# Reshaping a nanobody against endoribonuclease YbeY

The target is endoribonuclease YbeY from Actinomycetota: MAKSNNTLNVVFVDEQKEPSTELTVRNEEIVGLATAVLDEEGLSDRLIEVNIYFVDEESIANLNAQHMDQIGPTDVLAFPLDDPKKSDNHDEFLLLGDVVICPKVADRQATNHSYEAEISLLLIHGILHLLGYDHAKEDERLIMEKRQQDILQEYGLDKK

The starting nanobody, numbered sequentially rather than by an antibody scheme: EVQLVESGGGLVQPGGSLRLSCAASGFTIDSARMAWFRQAPGKEREFVAESLRVDTALYGASVVGRFTMSRDDSKNTVYLQMNSLRAEDTAVYYCAARDRGRLLGEFEYWGQGTLVTVSS

All structures and outcomes here are computed, and none has been measured in an experiment.

## CDR2 and CDR3 across the target's strands

The first variant, Val54Lys + Leu58Ile in CDR2, is predicted to bind far worse than the starting design. Binder Val54 has no stable partner, whereas Leu58 rests against target Glu15, Tyr53 and Val55. The variant cannot be placed reliably on YbeY, so there are no new contacts to read, and either change could be responsible. The start remains the incumbent.

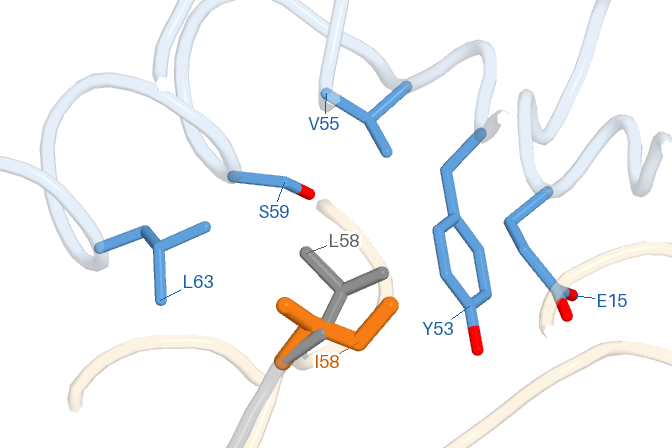
Leu58Ile overlaid on the starting pose, with the old side chain in gray, the new one in orange, and target Glu15, Tyr53, Val55 and Leu63 in blue. Here and below, any dashes link polar atoms that lie close in one sampled model; the text follows the consensus of the predictions, so the two can differ.

Arg100Phe, in CDR3, comes out far behind in the prediction. The arginine lies against target Leu95, a plausible neighbor for an aromatic ring, yet the phenylalanine variant has no convincing binding mode. The contacts do not explain the loss, and the incumbent stands.

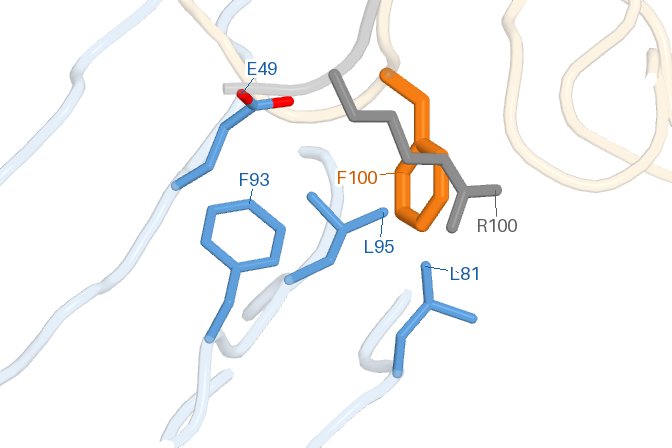
Arg100Phe overlaid on the starting pose, near target Glu49, Leu81, Phe93 and Leu95.

Thr56Ile + Arg100Phe outperforms the start in silico and becomes the incumbent. In CDR2, Ile56 gives up threonine's hydrogen bond to target His67 but still leans on that ring and now reaches Phe79. In CDR3, Phe100 meets target Phe93 as well as Leu95. Elsewhere, binder Arg98 gains a salt bridge to target Glu49, Ser62 a hydrogen bond to Lys17, and Val64 a contact with Glu58. Binder Leu52 leaves target Leu63, and Ala61 loses its backbone bond to Ser59.

Since Arg100Phe alone fares badly, Thr56Ile makes the difference in this background. Better nonpolar packing by CDR2 may support a pose in which Phe100 can use its own hydrophobic patch.

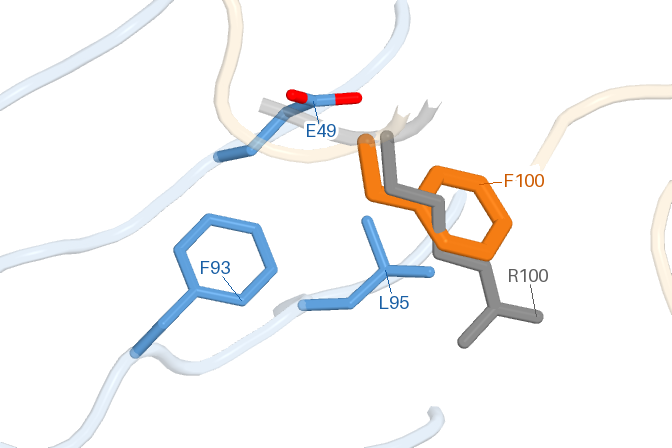
Arg100Phe beside target Glu49, Phe93 and Leu95.

Leu58Ile alone is expected to hurt the new incumbent badly and is not kept. Binder Leu58 here fits among target Tyr53, Val55 and the helix residue Leu63, while isoleucine leaves the complex without a dependable model. The two side chains are isomers, which points to shape: branching next to the backbone may fit poorly in this setting.

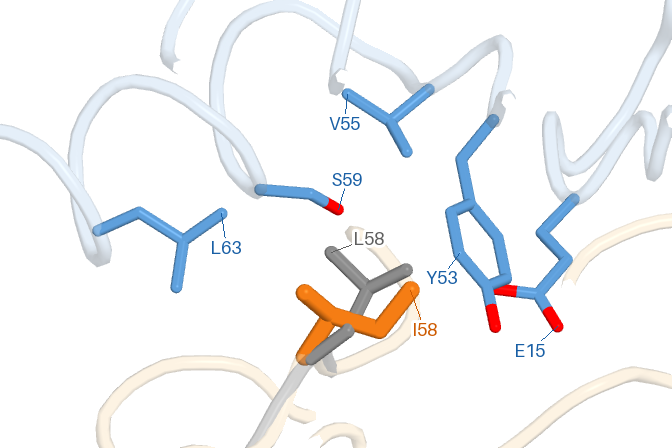
Leu58Ile superimposed on the incumbent's pose, among target Glu15, Tyr53, Val55, Ser59 and Leu63.

Arg53Thr + Gly101Arg gives a far poorer predicted binder, with no well-defined placement. In the incumbent, CDR2 Arg53 hydrogen-bonds to the backbone of target Pro80 and lies along Leu81, while the backbone of CDR3 Gly101 bonds to target Glu49. Threonine may be too short for the first job, and replacing glycine could restrict the loop, but this pair cannot separate the two effects.

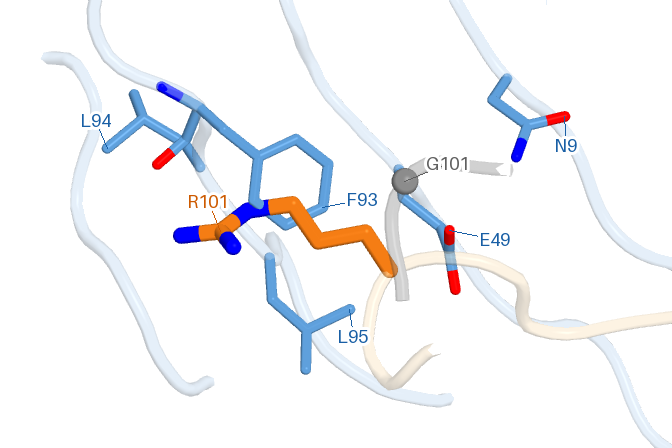
Gly101Arg superimposed on the incumbent's pose, with target Asn9, Glu49, Phe93 and Leu95.

With Arg53Thr + Leu58Ile, the design underperforms heavily in silico. The changes disturb two CDR2 footholds, one at target Pro80 and Leu81 and the other at Tyr53, Val55 and Leu63, and no trustworthy complex emerges. Leu58Ile already does comparable damage to this incumbent, so we learn little about the threonine. Both are dropped.

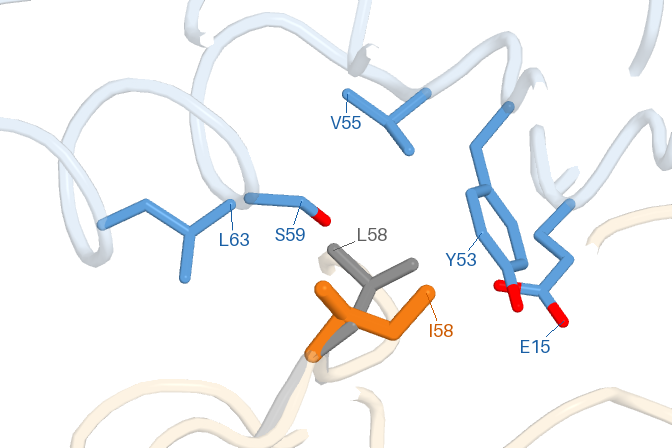
Leu58Ile laid onto the incumbent's pose, facing target Tyr53, Val55 and Leu63.

## CDR3 near the target's N terminus, and CDR2 at Tyr53

Leu103Arg is predicted to bind better and is carried forward. Binder Leu103, in CDR3, only grazes target Asn9, whereas the arginine lies against Lys3 near the N terminus. Both side chains are positive, so this is no salt bridge. A long, polar residue may simply suit the rim of the interface better than a leucine with little to cover.

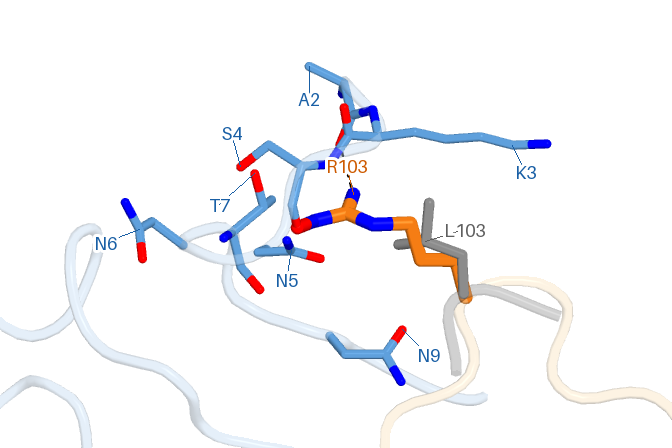
Leu103Arg alongside the target's N-terminal residues, including Lys3, Asn5 and Asn9.

Leu58Ile + Leu104Gly comes out ahead in the prediction, and both changes join the incumbent. Binder Ile58 keeps target Tyr53 and Val55 but lets go of Leu63. In CDR3, Leu104 has no consistent partner, and its glycine replacement just brushes target Asn9 and Val11. Binder Arg53 also loses its contact with target Leu81.

These contacts hardly account for a gain. Removing the leucine side chain might let CDR3 settle more comfortably, but Arg103 has also arrived since Leu58Ile was tried alone, so the glycine cannot take sole credit. Evidently the effect of isoleucine at binder position 58 depends on its background.

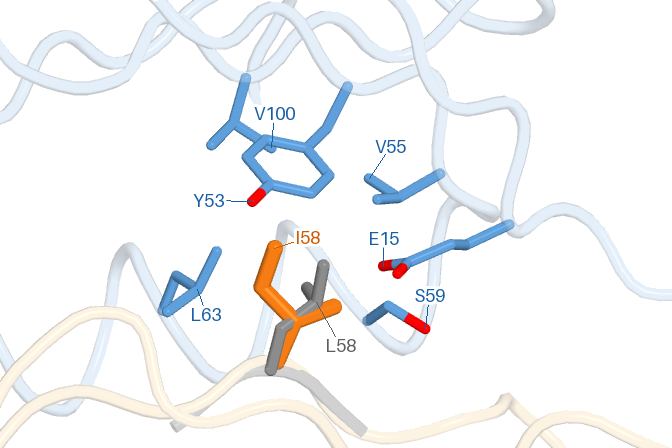
Leu58Ile with target Glu15, Tyr53, Val55, Leu63 and Val100.

## CDR2 at the backbone of target Phe79 and Pro80

On its own, Arg53Thr makes a far poorer predicted binder and is discarded. The incumbent's Arg53 hydrogen-bonds to the backbone of target Phe79 and Pro80, and with threonine the nanobody finds no reliable seat. Arginine carries its donors at the end of a long arm, well suited to reaching backbone carbonyls, and threonine probably cannot span that distance.

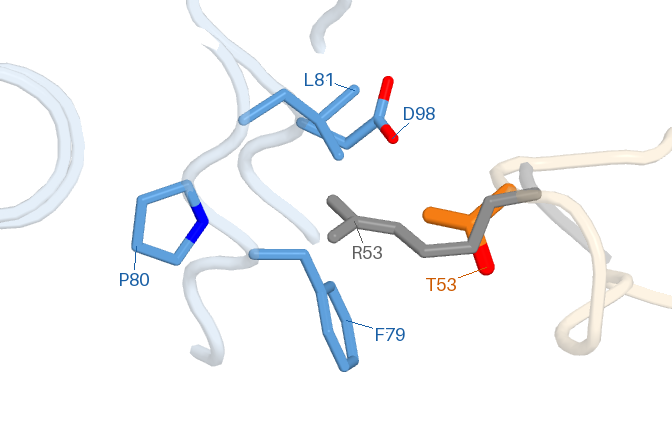
Arg53Thr near target Phe79, Pro80, Leu81 and Asp98.

Arg53Tyr + Ile58Val falls far behind the incumbent in the prediction. Binder Tyr53 rests on target Leu81 but makes none of arginine's backbone bonds. The smaller binder Val58 touches target Leu63 instead of Tyr53 and Val55. Either loss could matter, and the new packing apparently does not compensate.

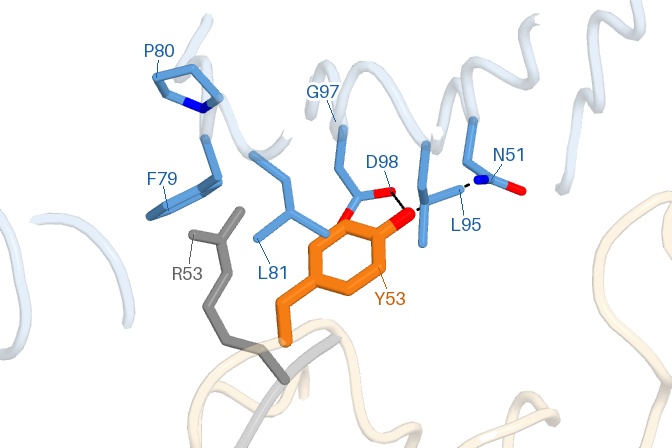
Arg53Tyr among target Phe79, Pro80, Leu81, Leu95 and Asp98.

## The strand surface from target Val13 to Asp98

Gly105Pro, in CDR3, leaves predicted binding about the same, so the incumbent stays. Glycine only skims target Val11 and Val13, while the proline ring sits against Val13. Binder Arg103 gains contact with target Asn9, but Arg98 loses its salt bridge to target Glu49. The added packing and the lost charge pair may roughly cancel.

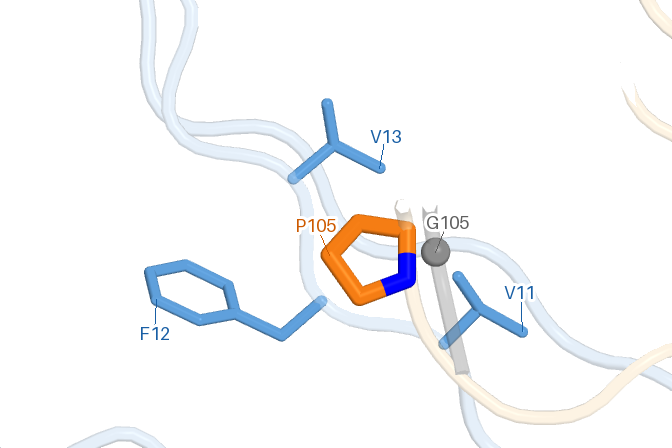
Gly105Pro next to target Val11, Phe12 and Val13.

Leu52Ile + Gly101Arg runs about level with the incumbent in silico and is not adopted. In CDR2, Ile52 retains leucine's contacts with target Tyr53 and Asp98 and adds Phe79. Binder Arg101 trades glycine's backbone bond to target Glu49 for contact with Phe93. Meanwhile binder Arg53 regains target Leu81, Ile58 loses Val55, and Arg98 loses the Glu49 salt bridge. This looks like an even exchange, and it shows that position 101 need not be glycine here.

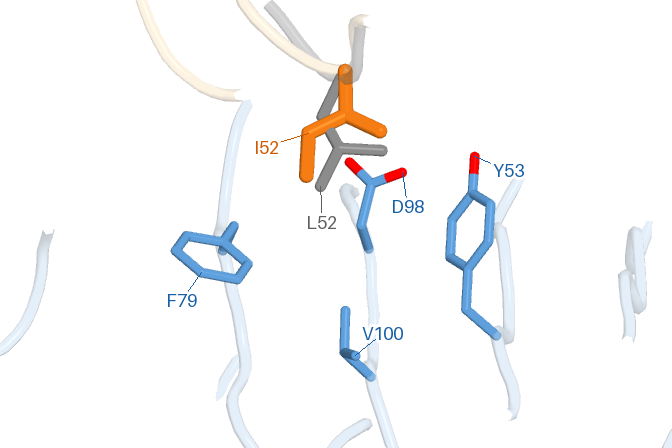
Leu52Ile against target Tyr53, Phe79, Asp98 and Val100.

## Contacts at target Glu49, His67 and Tyr53

Arg98Gly + Arg103Phe is expected to hurt severely, and its position on the target becomes uncertain. In the incumbent's CDR3, Arg98 forms a salt bridge with target Glu49 and a hydrogen bond with Asn51, while Arg103 now only skirts Asn5, Leu8 and Asn9. Removing the better-connected Arg98 seems the likelier cause, though the variant does not isolate it. Both arginines stay.

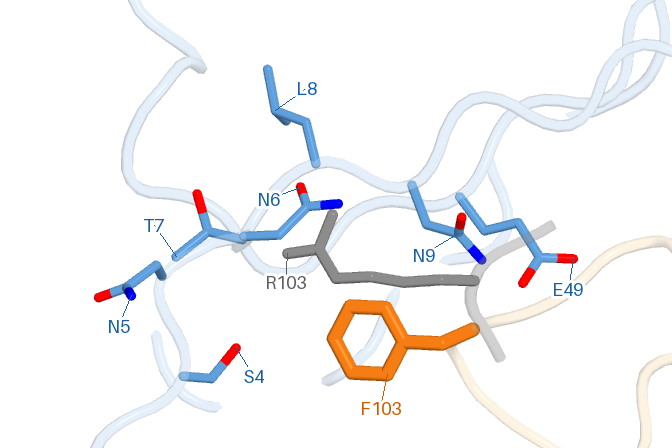
Arg103Phe near target Asn5, Leu8, Asn9 and Glu49.

Ile56His + Gly104Leu is predicted to bind far worse, with no credible docked arrangement. Histidine puts a polar ring where binder Ile56 meets target His67 and Phe79, and leucine restores bulk where Gly104 passes target Asn9 and Val11. Each removes part of an earlier successful pair, but their shares of the damage are unknown.

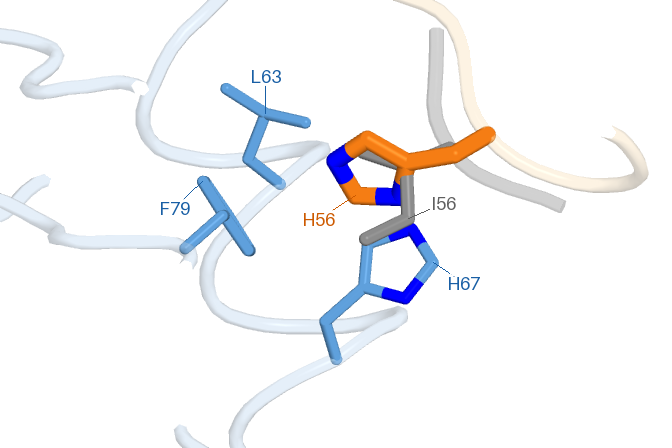
Ile56His overlaid on the incumbent's pose, beside target Leu63, His67 and Phe79.

Leu52Phe + Arg102Glu underperforms the incumbent by a wide margin in silico. Binder Phe52 keeps target Tyr53 and Asp98 and extends to Val100, and Ile58 picks up target Leu63. In CDR3, Glu102 lacks the backbone bond that Arg102 makes to target Asn9, and has only glancing contact with Lys3, Asn9, Val11 and Glu49. A carboxylate near Glu49 could be repelled, or the larger ring could crowd the interface.

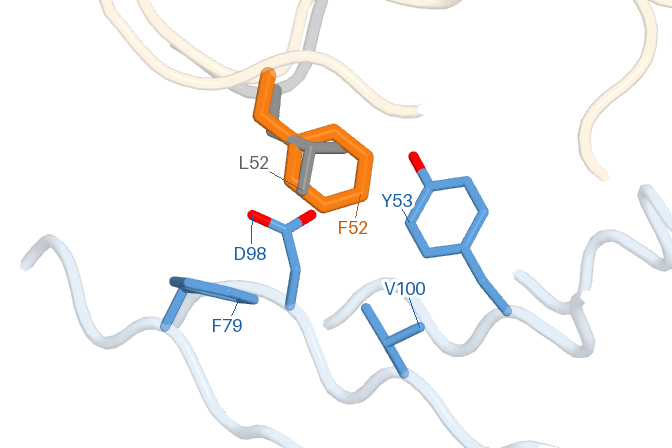
Leu52Phe among target Tyr53, Phe79, Asp98 and Val100.

Leu52Ile by itself makes no appreciable difference to predicted binding, and leucine is retained. Isoleucine again adds target Phe79 to Tyr53 and Asp98. Binder Arg53 again gains target Leu81, while Ile58 loses Val55 and Arg98 its salt bridge to Glu49. Those shifts therefore do not require Gly101Arg, which appears roughly neutral alongside Ile52.

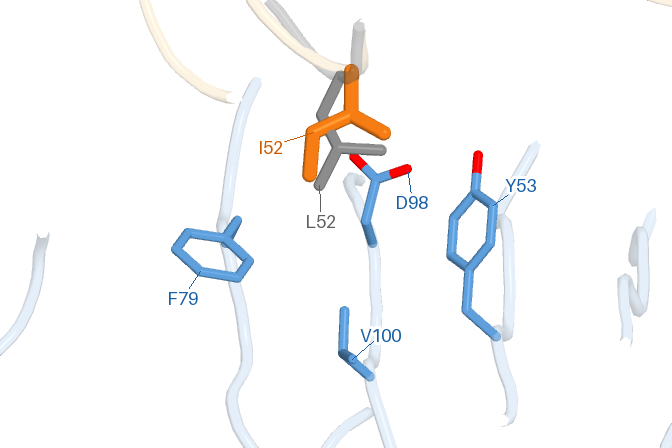
Leu52Ile with target Tyr53, Phe79, Asp98 and Val100 around it.

## The whole interface

The best design carries Thr56Ile + Leu58Ile + Arg100Phe + Leu103Arg + Leu104Gly. It is predicted to bind far better than the start, and its interface is modelled with confidence.

Its sequence: EVQLVESGGGLVQPGGSLRLSCAASGFTIDSARMAWFRQAPGKEREFVAESLRVDIAIYGASVVGRFTMSRDDSKNTVYLQMNSLRAEDTAVYYCAARDFGRRGGEFEYWGQGTLVTVSS

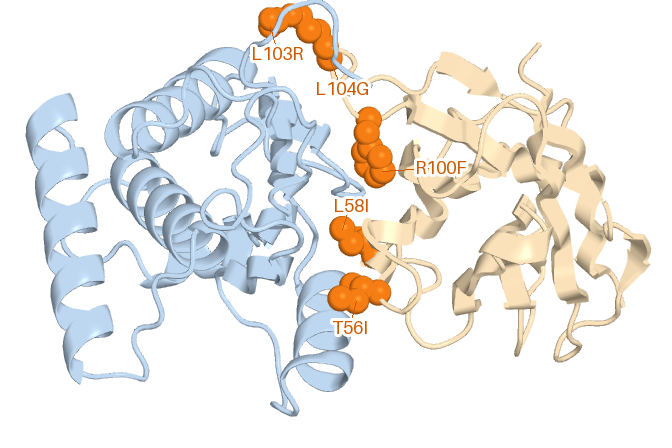
The final complex, with YbeY in pale blue, the nanobody in pale orange, and the side chains that differ from the start as orange spheres.

The predictions favor a binder that combines long polar anchors with well-fitted nonpolar packing. The clearest anchor is binder Arg53, which reaches the backbone of target Phe79 and Pro80. Binder Arg98, at target Glu49 and Asn51, is probably another, although its salt bridge can be traded away at little net cost. Binder Arg33 pairs with target Asp98 and, like Glu50, hydrogen-bonds to target Tyr53. Framework residues Phe47, Ala61, Ser62 and Val64 extend the footprint, but neither they nor Arg33 and Glu50 were varied.

For packing, the predictions favor Ile56 on target His67 and Phe79 together with Phe100 on target Phe93 and Leu95. Binder position 52 accepts leucine or isoleucine. Position 58 suits an aliphatic residue over target Tyr53 and Val55, with isoleucine succeeding only in the company of Arg103 and Gly104. At the CDR3 rim, arginine is preferred to leucine at 103, and positions 101 and 105 allow some latitude.

The models argue against shortening Arg53 or introducing Phe100 while Thr56 remains. On the weaker evidence of paired changes, they also discourage removing Arg98, making position 56 histidine, or combining an aromatic residue at 52 with an acid at 102. A change that is predicted to hurt alone can still belong in a better combination.